A nanobody against human MPRIP, edit by edit

The starting design is a 124-residue nanobody with no well-defined placement on its target, human myosin phosphatase Rho-interacting protein (MPRIP). All structures here are predicted, and all outcomes are computed from their interfaces rather than measured.

Target sequence: KPIYGGWLLLAPDGTDFDNPVHRSRKWQRRFFILYEHGLLRYALDEMPTTLPQGTINMNQCTDVVDGEGRTGQKFSLCILTPEKEHFIRAETKEIVSGWLEMLMVYPR

Starting binder: EVQLVESGGGLVQPGGSLRLSCAASGFTFSDYAMAWYRQAPGKGRELVARIYSGGSTSYADSVKGRFTISRDNAKNTLYLQMNSLRPEDTAVYYCAAKLYYGRIDYTESAYDYWGQGTLVTVSS

Structure prediction before any mutation:
Amino acid sequence: KPIYGGWLLLAPDGTDFDNPVHRSRKWQRRFFILYEHGLLRYALDEMPTTLPQGTINMNQCTDVVDGEGRTGQKFSLCILTPEKEHFIRAETKEIVSGWLEMLMVYPR
Amino acid sequence: EVQLVESGGGLVQPGGSLRLSCAASGFTFSDYAMAWYRQAPGKGRELVARIYSGGSTSYADSVKGRFTISRDNAKNTLYLQMNSLRPEDTAVYYCAAKLYYGRIDYTESAYDYWGQGTLVTVSS
Repeated sequence: KPIYGGWLLLAPDGTDFDNPVHRSRKWQRRFFILYEHGLLRYALDEMPTTLPQGTINMNQCTDVVDGEGRTGQKFSLCILTPEKEHFIRAETKEIVSGWLEMLMVYPR
Repeated sequence: EVQLVESGGGLVQPGGSLRLSCAASGFTFSDYAMAWYRQAPGKGRELVARIYSGGSTSYADSVKGRFTISRDNAKNTLYLQMNSLRPEDTAVYYCAAKLYYGRIDYTESAYDYWGQGTLVTVSS
């Protein structure tokens, strides 16, 4: 069952913010849906039946931290999993704060 | 400032057609889900149709096959084409926009902005 959702910007897979070439990459606008069982999926629009572009298993998440230091962007978060670092950015402080509250319960 | 302004309401005979418009400003129109709601005298508001940012649509059962929701992103305008109108379609029609989501909920309480409404009366 979906429990939270919204539009966010997602950094392209494999972005290394210490690499200047990667910092010029455009962030991808995606609609994120968090399900009660811990799956975080993202897709090109807000319709729940849209084929997802990708997923993040929040049950494997090791940390959710402020992203500004790494990304140089306000209202950004870093979602850390054993496999990948995921960087998201919201349009406002209110949006990113709501997401942080929802996501911070997962890290172990 | 976000504004939603409906127009196109009026008096029409049963079986007739009417096209409603909603002019939007103050936000990036193409990125947001939009909806039409209606409120008949003495009743609560009900969802009529919605259109997602990617263009997919959904309709209340009572209007399927008769009403078509559409959007023109170049003009920041939402439309409702209403065909085969019936007296029970008489209502004030409202435009609504969802600017962001927290909890997943597409009820009227989840929509961020509402227009002031346009009256549609279907009567002989």

Numbering runs sequentially along each chain, not by an antibody scheme. Each variant is made from the best design so far, the reference, and compared with it.

The first variant changes binder threonine 28 to arginine in CDR1, serine 58 to tyrosine in CDR2 and tyrosine 106 to tryptophan in CDR3. None of the old residues has contacts we can trust. The thing to know about these edits is that they leave the predicted interaction as poor as before. The placement stays uncertain, and they are dropped.

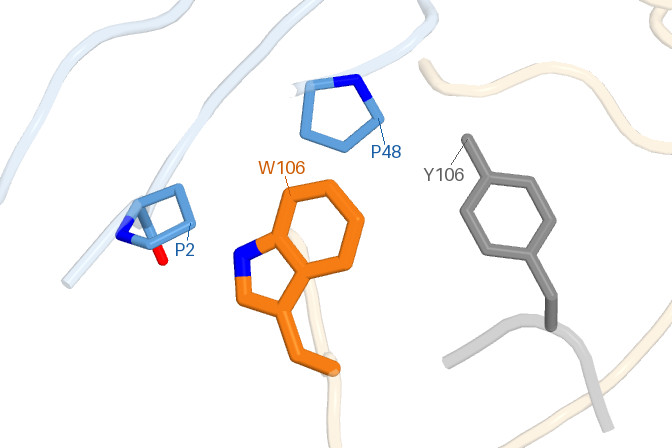
Binder tyrosine 106 to tryptophan near target Pro2 and Pro48, with the old binder laid onto the new pose, the old side chain gray, the new one orange and target residues blue. These views use one predicted model apiece and draw its polar contacts as dashes; the discussion ignores those that don't recur across predictions.

Next come alanine 33 to histidine in CDR1 and isoleucine 104 to threonine in CDR3, again with no known partners. If these edits go ahead, the reference is expected to be merely matched as a binder. There is still no reliable interface to interpret, and the start remains the reference.

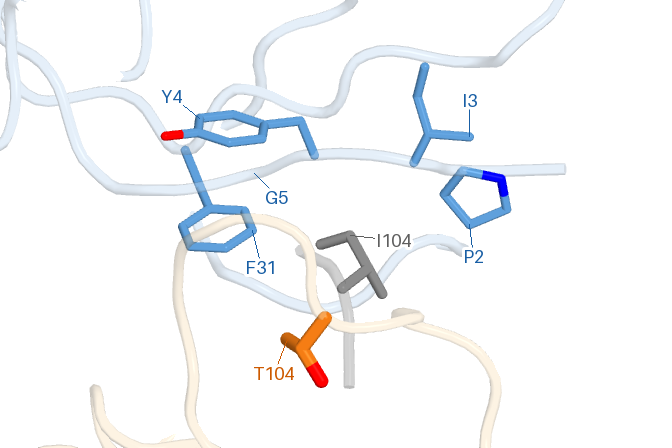
Binder isoleucine 104 to threonine, with target Pro2, Ile3, Tyr4, Gly5 and Phe31.

Another variant pairs aspartate 31 to arginine in CDR1 with serine 58 to tyrosine, on the same unplaced binder. So edited, it is predicted to bind as poorly as before. It finds no definite position, and neither edit is kept.

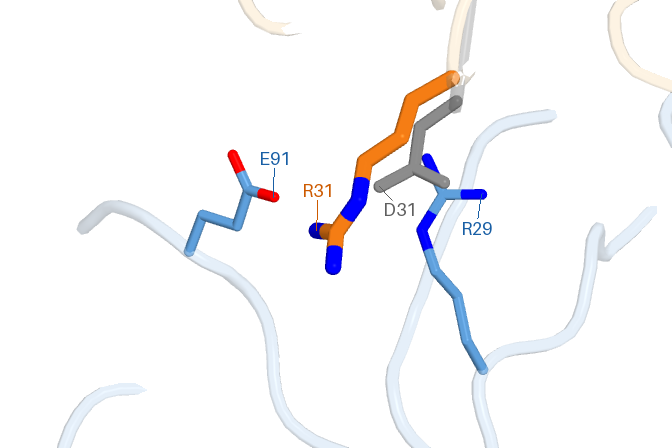
Binder aspartate 31 to arginine, with target Arg29 and Glu91.

Now threonine 28 to arginine and serine 58 to tyrosine are tried as a pair, neither old residue having an assignable contact. If these edits are made, predicted binding is better, and this becomes the reference. The placement is still too uncertain for contacts to explain the gain, and neither edit is tested alone. The first variant differed only by Trp106, however, so that bulkier ring appears to cancel the benefit.

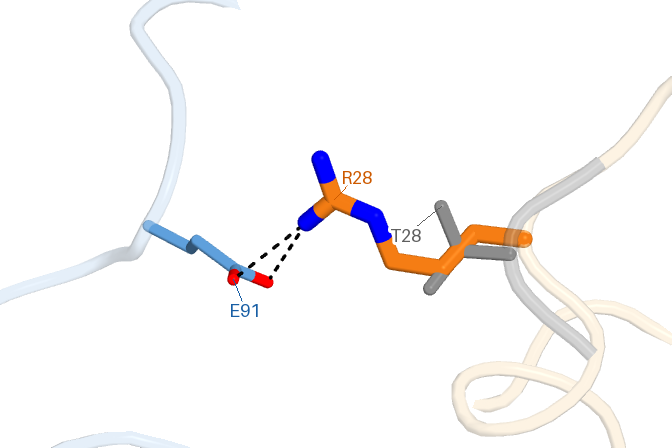
Binder threonine 28 to arginine near target Glu91, with the old binder laid onto the new pose.

Glycine 102 to leucine adds a side chain in CDR3, where the glycine's partners are unresolved. Swap it in and the design ends up a weaker predicted binder, so glycine stays. No dependable contacts emerge. The loop may need glycine's small size or backbone freedom here.

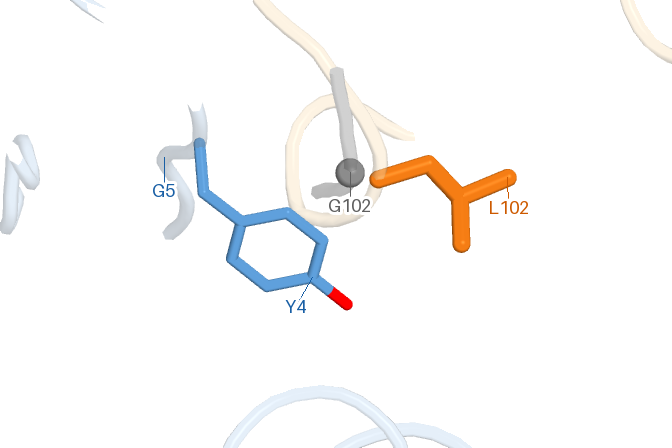
Binder glycine 102 to leucine, with target Tyr4 and Gly5.

Next door, tyrosine 101 to arginine replaces a ring that also has no established partner. The thing to know about this edit is that it greatly strengthens the predicted interaction, and it is carried forward. The binder now has a definite placement, with Arg101 lying against Ile95 on a target helix. Arginine's flexible aliphatic stem may fit that hydrophobic surface better than a rigid ring, while its charged tip can stay solvated.

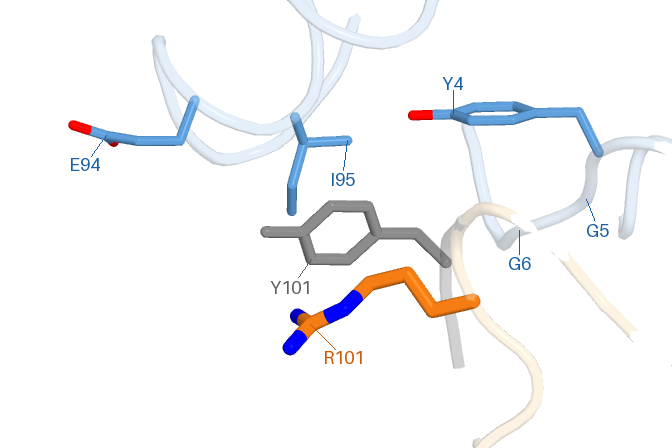
Binder tyrosine 101 to arginine, with target Tyr4, Gly5, Gly6, Glu94 and Ile95.

Leucine 99 to tyrosine enlarges a CDR3 residue that only grazes target Trp7. If this edit goes ahead, the reference remains the better binder in the model. Tyr99 does rest against Trp7, and binder Ser56 gains contacts with target Asp45 and Met47. But binder Asp31 loses its packing and backbone hydrogen bond with Trp7, and binder Arg28 stops leaning on target Arg29. The larger ring probably makes its contact at CDR1's expense.

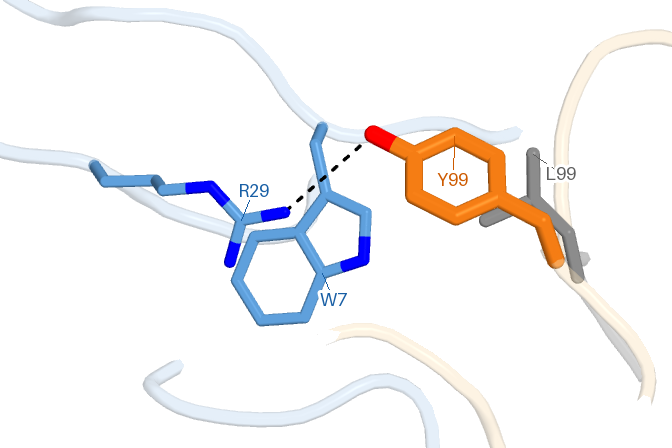
Binder leucine 99 to tyrosine, with target Trp7 and Arg29.

The next variant combines leucine 99 to tyrosine, arginine 101 to threonine and isoleucine 104 to valine. In the reference, Leu99 brushes target Trp7, Arg101 meets Ile95, and Ile104 covers Pro2, Tyr4 and Gly5. With these edits the nanobody is predicted to bind far less readily, and none is kept. Tyr99 again meets Trp7 while binder Asp31 loses its hydrogen bond there. Thr101 leaves Ile95 and just skims target Gly5 and Gly6, and Val104 loses Gly5. The shorter side chains plausibly compound the cost of Tyr99, though their shares cannot be separated.

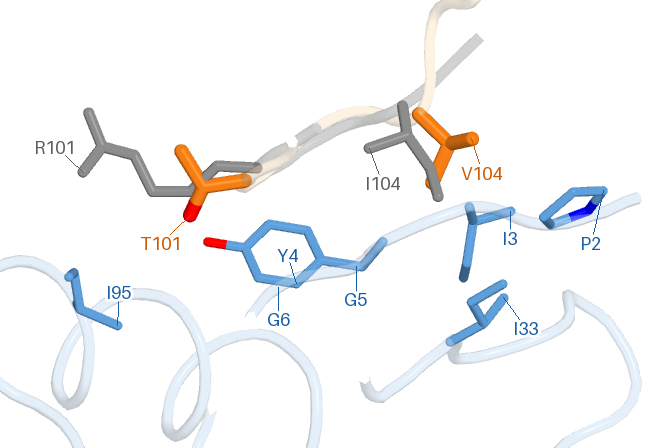
Binder isoleucine 104 to valine and arginine 101 to threonine, with target Pro2 through Gly6, Ile33 and Ile95.

Serine 30 to tyrosine and alanine 33 to threonine in CDR1 come together with serine 109 to glycine in CDR3. Ser30 lightly touches target Trp7, Ala33 hydrogen-bonds through its backbone to target Glu46, and Ser109 has no lasting contact. If these edits are made, binding is expected to be better, and the variant becomes the reference. Tyr30 lies against target Arg29 and makes a backbone hydrogen bond to it. Thr33 keeps the backbone bond to Glu46 and adds its hydroxyl. In CDR2, Ser53 engages target Trp7 and Arg29, and Ser56 meets Met47. Close approaches of like charges also disappear, between binder Arg28 and target Arg29 and between binder Asp31 and target Glu91. Better seating of CDR1 seems the likely reason, but no single edit can claim it.

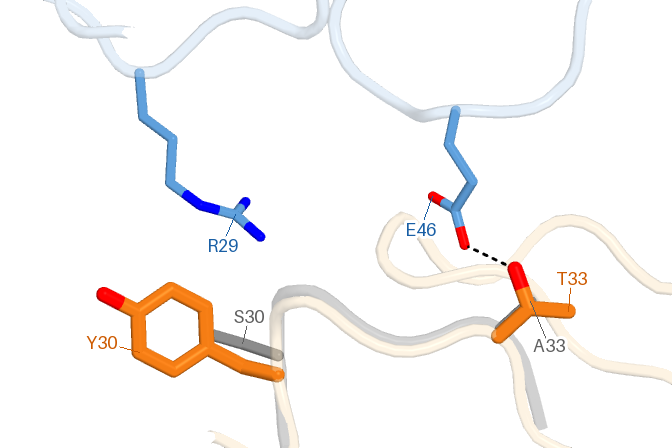
Binder alanine 33 to threonine and serine 30 to tyrosine, with target Arg29 and Glu46.

Tyrosine 30 to serine is then paired with threonine 107 to lysine in CDR3. Tyr30 holds target Arg29, while Thr107 has no regular partner. Swap these in and the design ends up a weaker predicted binder, so the reference stands. Ser30 only grazes target Trp7, and Lys107 finds no steady hold. The like-charge approaches return, binder Ser53 loses Trp7 and Arg29, and binder Tyr106 leaves target Ile33. This suggests that Tyr30 helps position its neighbours, although the lysine may share the blame.

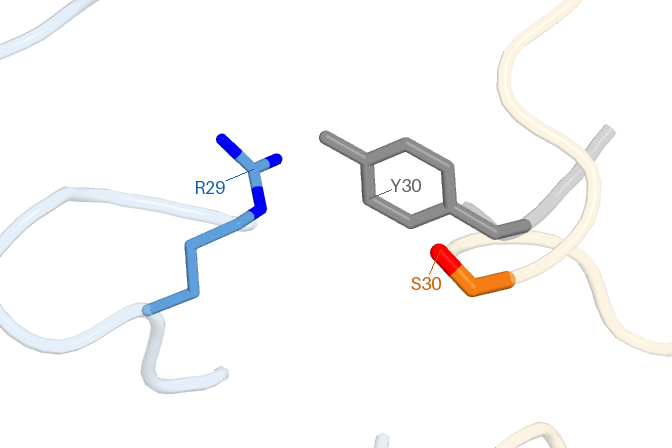
Binder tyrosine 30 to serine, with target Arg29.

Another variant joins tyrosine 30 to serine with isoleucine 104 to leucine, changing the residues that rest on target Arg29 and on Pro2, Tyr4 and Gly5. The thing to know about this pair is that it leaves the predicted interaction about the same, and the reference stays. Ser30 has no stable contact, the like charges approach again, and binder Thr33 and Ser53 lose hydrogen bonds. Leu104 keeps Tyr4 and Gly5 but trades Pro2 for target Ile33. That packing might offset the losses, but leucine is not tested alone.

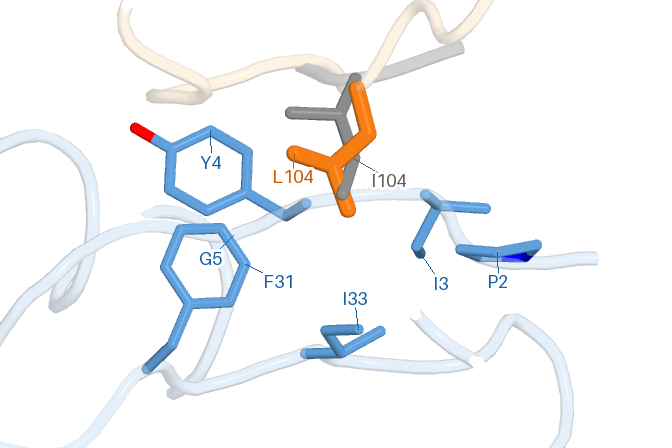
Binder isoleucine 104 to leucine, with target Pro2 through Gly5, Phe31 and Ile33.

Tyrosine 30 to histidine puts a smaller ring where tyrosine lies on target Arg29. If this edit goes ahead, the reference is roughly matched in predicted binding, and Tyr30 is retained. His30 loses the packing but preserves the backbone hydrogen bond to Arg29. Backbone placement may therefore matter more here than the tyrosine's own contact.

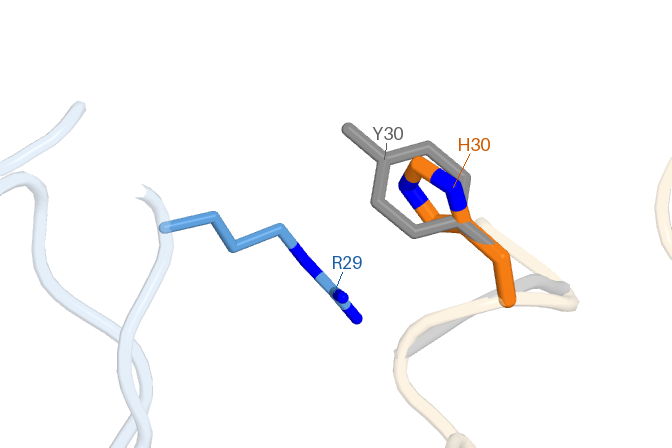
Binder tyrosine 30 to histidine, with target Arg29.

Tyrosine 30 to serine is also tried with glycine 55 to lysine in CDR2. Tyr30 engages target Arg29, whereas Gly55 has no persistent contact. The edited nanobody is predicted to bind far less readily, and both edits are dropped. Neither new residue holds the target. Binder Tyr52 and Ser53 find new contacts, but Asp31 loses its hold on target Trp7, and Thr33 its backbone bond to Glu46. Since the other variants reverting to Ser30 fare less badly, losing the glycine may distort CDR2, though that edit is not isolated.

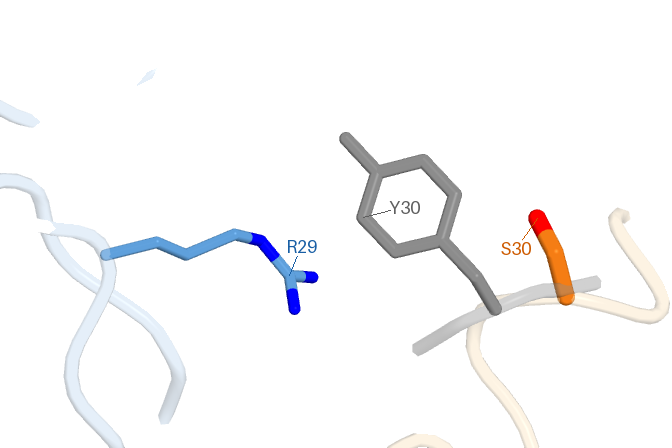
Binder tyrosine 30 to serine, shown with target Arg29.

Serine 56 to threonine adds a methyl group to a CDR2 residue that hydrogen-bonds to target Asp45 and touches Met47. If this edit is made, binding is expected to be poorer, so serine stays. Thr56 keeps Met47 but loses the bond to Asp45, which the backbone of binder Gly54 picks up. Binder Ser53 exchanges its Trp7 and Arg29 contacts for a bond to Glu46, Thr33 loses its backbone bond, and Asp31 nears target Glu91. The branched side chain seems to shift the whole polar network.

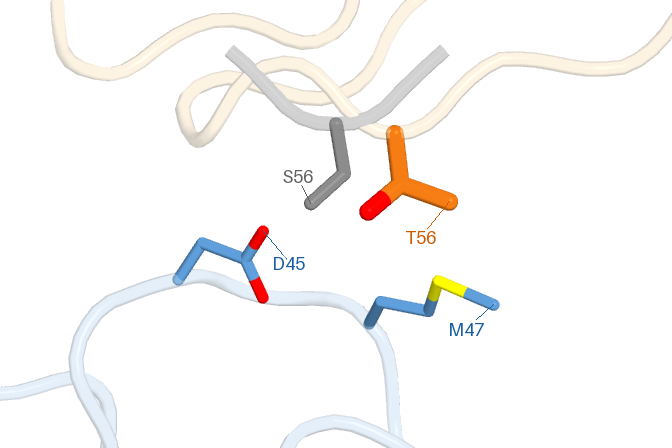
Binder serine 56 to threonine, with target Asp45 and Met47.

The best design overall carries Arg28, Tyr30, Thr33, Tyr58, Arg101 and Gly109. It is predicted to bind far better than the start, through a well-defined interface.

Final binder: EVQLVESGGGLVQPGGSLRLSCAASGFRFYDYTMAWYRQAPGKGRELVARIYSGGSTYYADSVKGRFTISRDNAKNTLYLQMNSLRPEDTAVYYCAAKLYRGRIDYTEGAYDYWGQGTLVTVSS

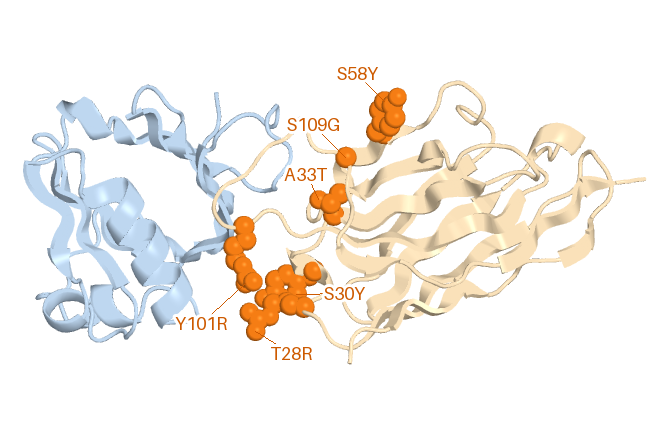
The whole final complex, with the target pale blue, the binder pale orange and the side chains that differ from the start as orange spheres.

Against this target, the predictions favor complementary charges in CDR1, with binder Arg28 forming a salt bridge to target Glu91 and binder Asp31 to target Arg29. Asp31 also holds target Trp7, and a ring at binder position 30, tyrosine or histidine, goes with a backbone bond to Arg29. The target's Asp45–Met47 loop suits small hydroxyl side chains at binder Thr33, Ser53 and Ser56, with Tyr52 packed alongside.

In CDR3 they favor broad packing surfaces: Tyr100 on target Phe31 and Glu46, the long Arg101 on Ile95, Arg103 on Tyr4, aliphatic Ile104 on Pro2, Tyr4 and Gly5, and Tyr106 on Pro2, Ile33 and Pro48. Binder Gly102 pairs backbone to backbone with target Gly5. The predictions argue against the added bulk tried at binder positions 56, 99, 102 and 106 and, less certainly, against shortening 101 and 104 or replacing Gly55. They also disfavor new contacts that cost CDR1 its hold on target Trp7.